Student: What is the target, and where does the binder sit?

Tutor: It is an actinomycete protein annotated as bacteriocin-protection, YdeI or OmpD-associated, possibly a single domain of it. The site is an exposed strand flanked by loops and helices. Every structure and binding outcome here is computed, and nothing is measured.

Student: The target sequence is MTDNALLLADAAAWRAWLAEHHETARDVWLMIAKKNGNATTVTIDEALDEALCHGWIDSHRRAFDGDYYLQRYSPRTRRSPWSSINVAKAEALTAAGRMRPAGRAAIETAKTTGRWPA

The starting binder is EEEIVRATIDDDFFDNLDPDFNAELVVNYDEGTITIELSSPSGERFEARARLLGSEGNGYVFDMPLRTFRRLLRFLRRHAPDATVRYRLR

How do they meet?

Tutor: The binder's second strand pairs with the target strand running through R61 and A63. On its first helix, F14 rests against target R61, R62, A63 and Y69, while D11, D12 and D15 form salt bridges with target K35. Binder Y29, S55 and Y60 gather around target D58 and S59.

Student: What does D15N/V27R do to this working design?

Tutor: Predicted affinity decreases. Neutral N15 still touches target K35 but cannot keep the salt bridge. In the second strand, R27 gains a salt bridge with target D58 and loses the backbone hydrogen bond to target H60, while binder S55 lets go of D58. The new charge pair apparently fails to cover these losses.

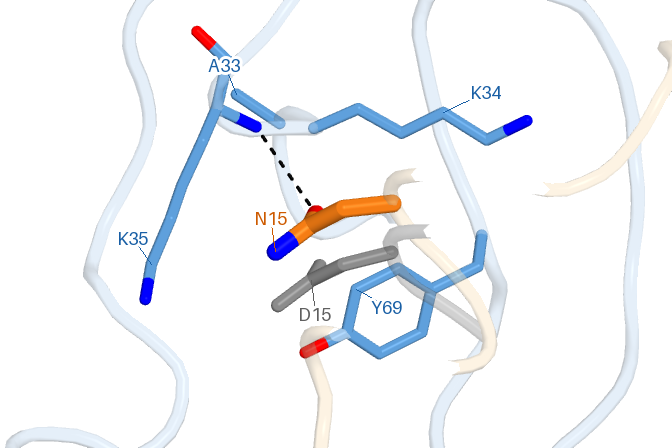
D15N near target A33, K34, K35 and Y69, with the old side chain gray, the new one orange and target residues blue. Each close-up shows one of several predicted models, with close polar atoms joined by dashes; the text goes by what most predictions agree on, which may be fewer bonds.

Student: And N22H/Y60H?

Tutor: Computed binding is about unchanged, so the working design stays. Position 22 hardly reaches the target either way. In the fifth strand, the new histidine gives up tyrosine's hydrogen bonds to target D58 and Q71, but still bonds to the S59 backbone and lies against R61. That may be enough.

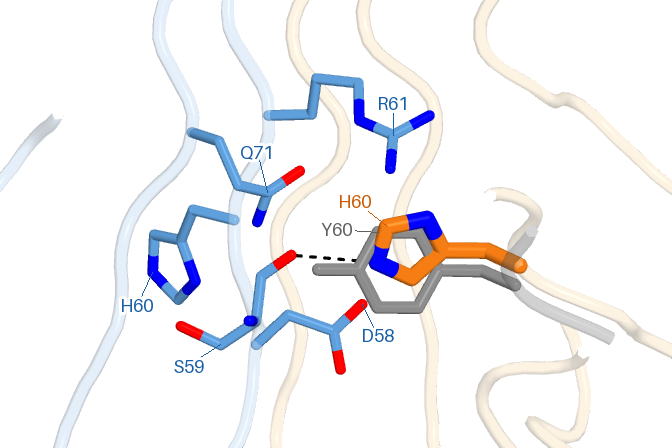
Y60H beside target D58, S59, H60, R61 and Q71.

Student: What about F14W/Y60N?

Tutor: Predicted affinity decreases sharply. W14 touches the same four target residues as phenylalanine, but N60 only grazes target S59, and binder D15 loses its salt bridge. Losing the ring at 60 is a plausible cause, though the bulkier tryptophan could also disturb the helix.

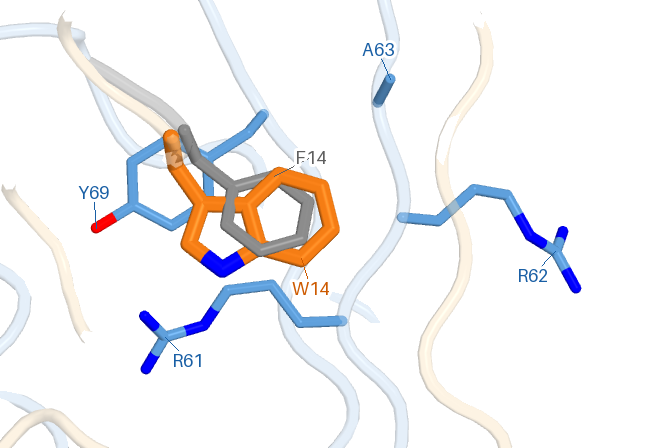
F14W among target R61, R62, A63 and Y69.

Student: How does A23L/S55A fare?

Tutor: Computed binding goes down a long way. L23 keeps the backbone pairing with target A63. In the fourth strand, A55 lacks serine's hydroxyl and loses the hydrogen bonds to target D58 and N86, retaining only a backbone bond to S83. That suggests a useful polar role for serine, although the mutations cannot be separated.

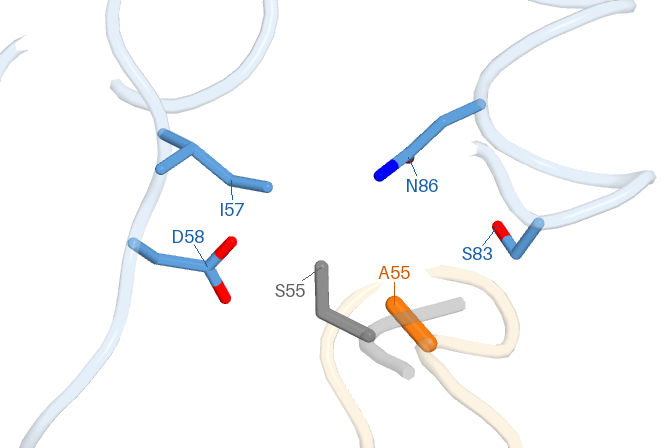
S55A near target I57, D58, S83 and N86.

Student: What happens with A23E/E56M?

Tutor: It lowers predicted affinity. E23 adds a salt bridge with target R61, while M56, in a loop, keeps touching target I85 but leaves S83. The binder's helix also loses contacts: D12 with K35, D11 with I44 and F14 with R62. The gain on the strand may come at the helix's expense.

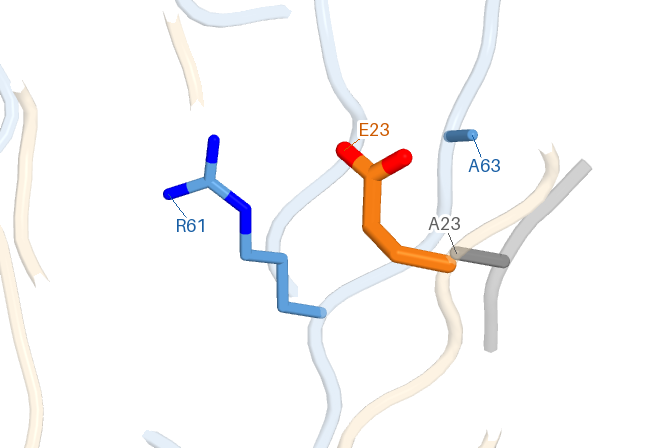
A23E beside target R61 and A63.

Student: And F14R/L17F?

Tutor: Computed binding goes down steeply, and the binder can no longer be placed reliably, so new contacts are unknown. Arginine at 14 would bring positive charge beside target R61 and R62, which may repel it. Phenylalanine also enlarges loop residue 17, whose backbone bonds to target K34 in the working design.

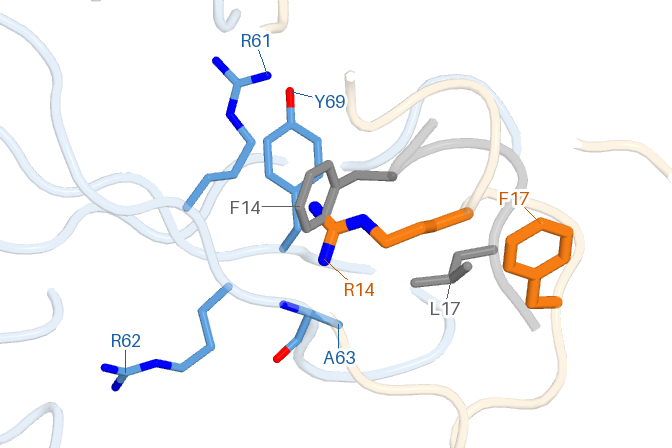
F14R/L17F laid onto the working design's pose, with target R61, R62, A63 and Y69.

Student: What follows from P19D/A23G?

Tutor: Predicted affinity decreases. Loop residue 19 still touches target G66, and G23 still pairs with A63, so local contacts do not explain it. Farther away, binder S55 loses bonds to target D58 and N86. Replacing proline and introducing glycine might make the backbone too flexible.

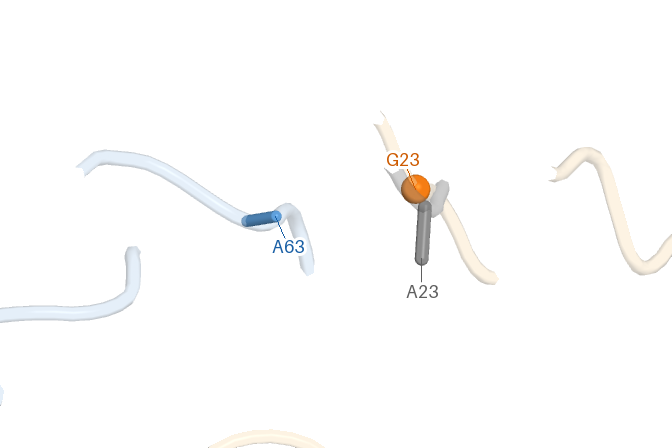
A23G opposite target A63.

Student: How about D11R/D15H?

Tutor: There is a large decrease in predicted affinity, with no trustworthy placement of the binder. Two of the acids that pair with target K35 are gone, and one is replaced by a positive residue. That probably spoils the helix's charge match with this lysine-bearing loop.

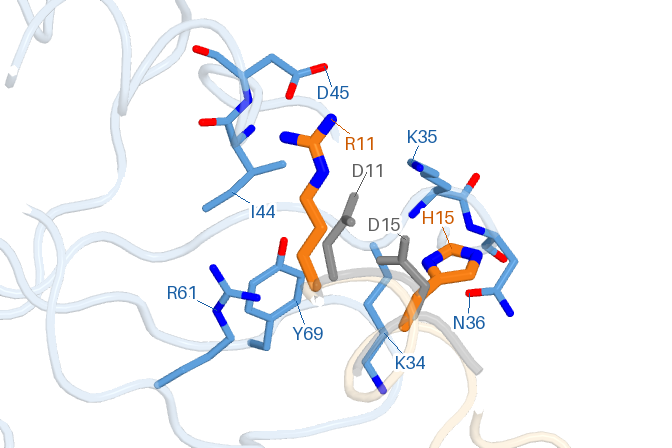
D11R/D15H laid onto the working design's pose, with target K34, K35, N36, I44, D45, R61 and Y69.

Student: What does G54Y/N58Y do?

Tutor: Computed binding goes up, and this becomes the working design. Glycine 54 only brushes target P81, whereas Y54 rests against S83. Loop residue Y58 keeps asparagine's contact with target I44 and backbone bond to R61, and also reaches D45. Binder F14 gains a backbone bond to K34, though D15 loses its salt bridge. The rings may help by covering more surface, but neither earns the credit alone.

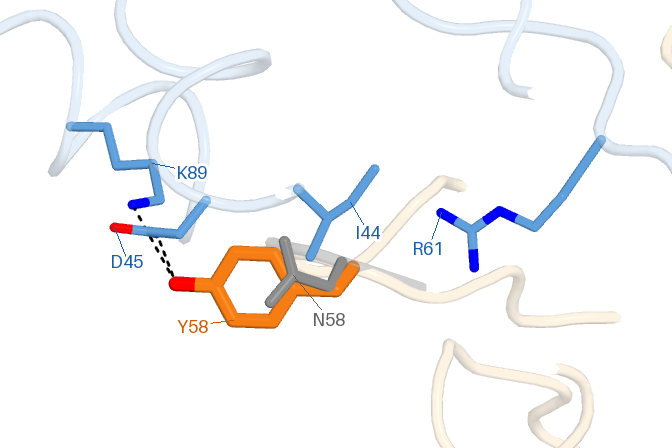
N58Y near target I44, D45, R61 and K89.

Student: From there, what about F14L/Y58W?

Tutor: Predicted affinity decreases greatly. The smaller L14 no longer reaches target R62. W58 hydrogen-bonds to target D45 but loses I44 and the backbone bond to R61. Both remain hydrophobic, so shape may matter as much as oiliness.

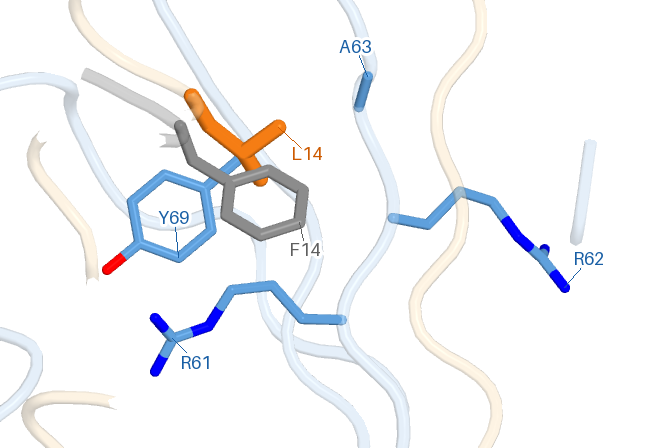
F14L among target R61, R62, A63 and Y69.

Student: And D11Y/D15G?

Tutor: Down goes computed binding, by a wide margin. Y11 trades the salt bridge with target K35 for contact with I44. G15 loses the hydrogen bonds to K35 and N36, and glycine can also weaken a helix. Again, the binder seems to need its polar hold on this loop.

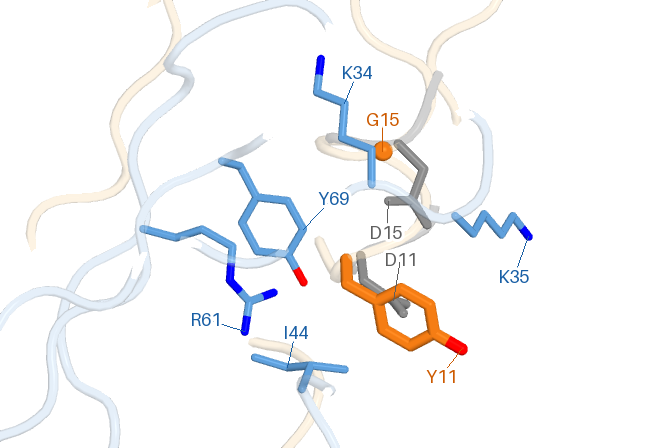
D11Y/D15G near target K34, K35, I44, R61 and Y69.

Student: What comes of S55R/Y60E?

Tutor: A steep decrease in predicted affinity. R55 gains a salt bridge with target D58 and contact with I57. E60, however, loses tyrosine's contact with target R61 and its hydrogen bonds to S59 and Q71. As with asparagine, a side chain without a ring seems unable to fill this spot.

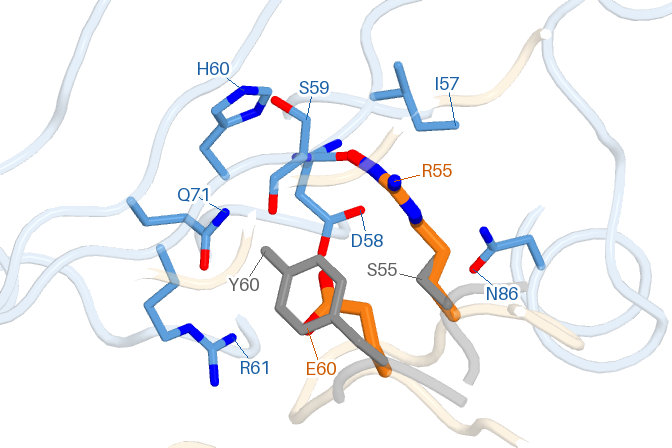
S55R/Y60E beside target I57, D58, S59, H60, R61, Q71 and N86.

Student: How does V27N/Y58R turn out?

Tutor: Computed binding goes down substantially. N27 still touches target S59 but loses the backbone bond to target H60, and asparagine suits strands less than valine does. R58 forms a salt bridge with target D45, yet leaves I44 and sits near positive K35, which may offset that attraction.

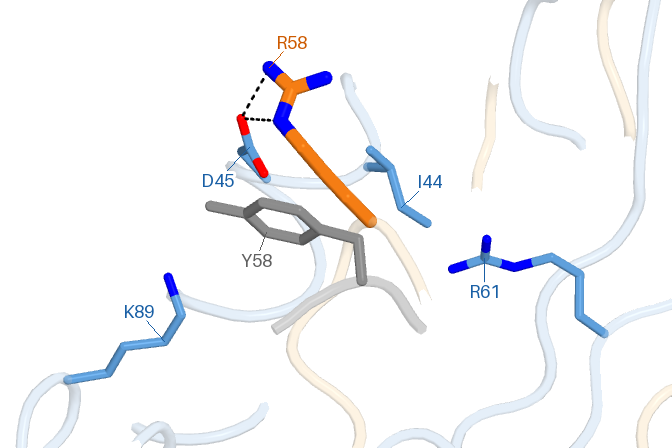
Y58R near target I44, D45, R61 and K89.

Student: And N16S/Y58D?

Tutor: Predicted affinity decreases markedly here too. Helix position 16 goes from a glancing contact with target N36 to nothing steady. The new aspartate keeps target I44 and the backbone bond to R61 but loses D45, possibly because the two acids repel. Binder V27 also loses its bond to target H60.

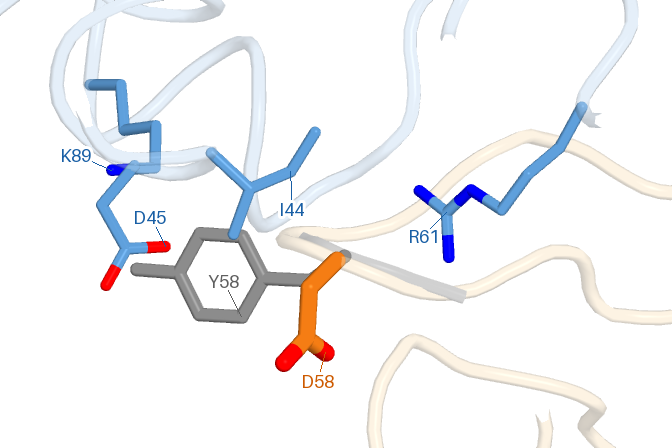
Y58D near target I44, D45, R61 and K89.

Student: What about Y58M/Y60F?

Tutor: Computed binding holds roughly level, and the working design is kept. M58 merely skims target R61, while binder D11 takes up contact with I44. F60 loses the hydroxyl's hydrogen bonds but still lies against target S59 and R61. This suggests that the ring at 60 matters more than its hydroxyl, and that tyrosine at 58 is replaceable.

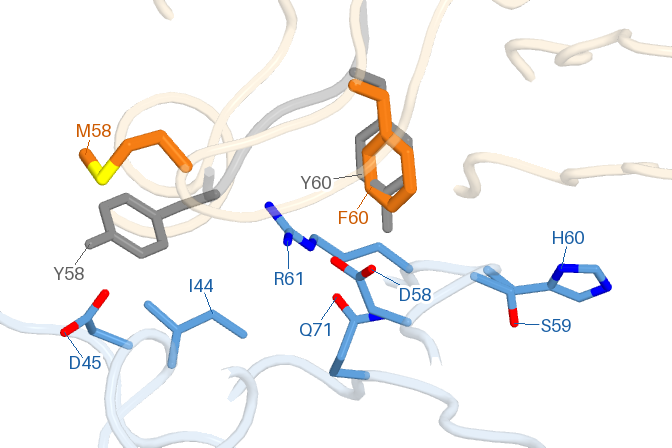
Y58M/Y60F with target I44, D45, D58, S59, H60, R61 and Q71.

Student: What is the effect of Y29S/S55D?

Tutor: Predicted affinity decreases heavily. Loop residue Y29 spans target I57, S59 and P81 and hydrogen-bonds to the D58 backbone, and serine is too short to do the same. D55 loses the backbone bond to target S83 and brings negative charge toward target D58. Either change could hurt.

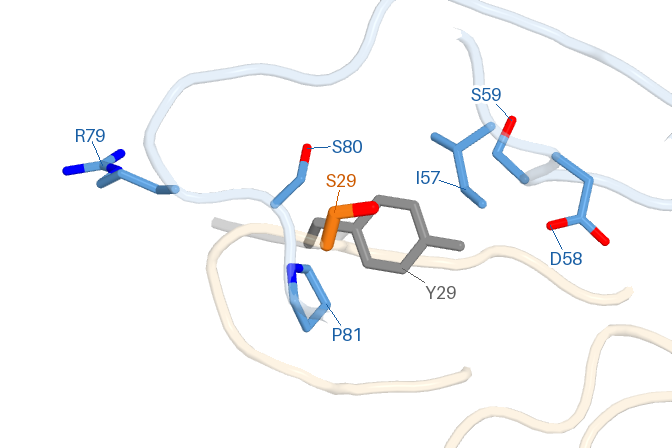
Y29S near target I57, D58, S59, R79, S80 and P81.

Student: And Y54N/G57W?

Tutor: Computed binding goes far down. N54 still touches target S83, and W57, despite its size, only brushes I85. Binder V27 loses its bond to target H60, but the contacts explain little. The loop may need a backbone shape that glycine adopts more easily.

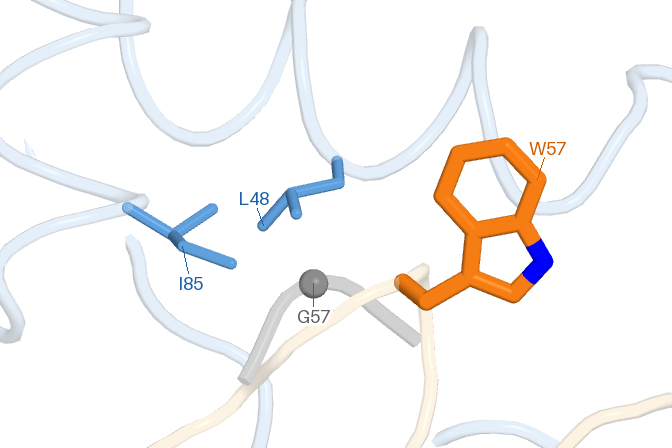
G57W near target L48 and I85.

Student: What does F21I/E24L do?

Tutor: Predicted affinity increases, making this the working design. Loop position 21 only grazes target A63 before and after. L24 gives up glutamate's salt bridge with target R62 but stays against that side chain, and binder D11 regains I44 as F14 loses its bond to K34. Leucine may suit arginine's hydrocarbon stem, or isoleucine may help the binder's fold. The contacts do not settle it.

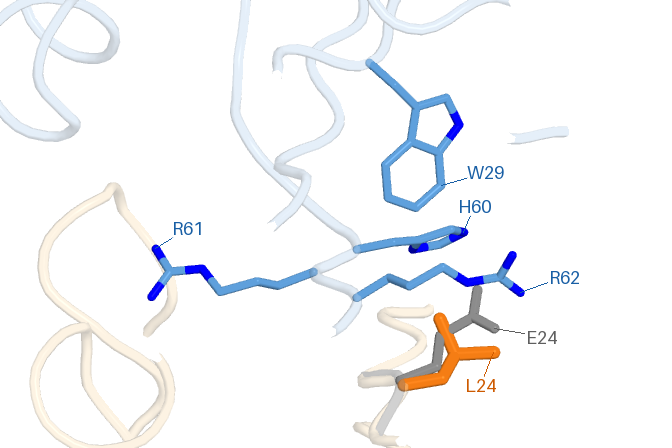
E24L near target W29, H60, R61 and R62.

Student: Which design is best overall?

Tutor: That one, carrying F21I/E24L/G54Y/N58Y. Its predicted affinity is far above the start's, and its interface is modelled with confidence. Its sequence is EEEIVRATIDDDFFDNLDPDINALLVVNYDEGTITIELSSPSGERFEARARLLYSEGYGYVFDMPLRTFRRLLRFLRRHAPDATVRYRLR

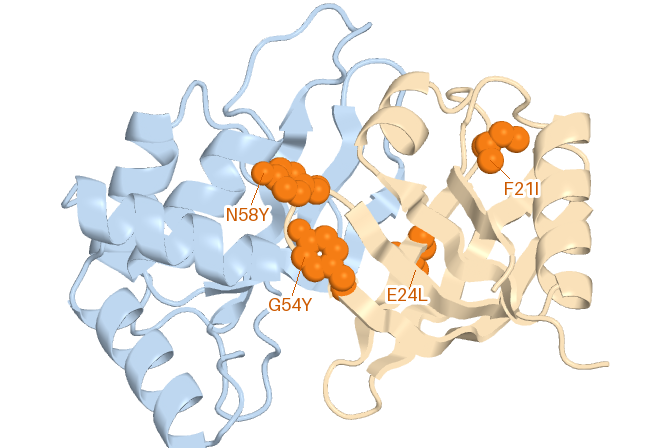
The final complex, with the target pale blue, the binder pale orange and side chains that differ from the start as orange spheres.

Student: So what does this target want from a binder?

Tutor: The predictions favor a strand whose backbone, at binder positions 23, 25 and 27, bonds to target A63, R61 and H60, with alanine retained at 23 and valine at 27. Beside it, they favor acids at 11, 12 and 15 facing target K35, and phenylalanine at 14 against R61, R62, A63 and Y69. Tyrosine suits 29, covering target I57, S59 and P81, and position 60 appears to need a ring against R61, whether tyrosine, phenylalanine or histidine.

They also favor isoleucine at 21 with leucine at 24, and tyrosines at 54 and 58. In the final model Y54 lies against target S83 and I85, while Y58 shows no steady contact. Serine at 55 and glycine at 57 are best kept, the latter bonding through its backbone to target D58 and R61.

The predictions argue against positive charge at 11 or 14, shrinking 29, removing the ring at 60, and charge or tryptophan at 58. An added salt bridge does not ensure better computed binding. Since every mutation comes with a partner, each preference remains an inference.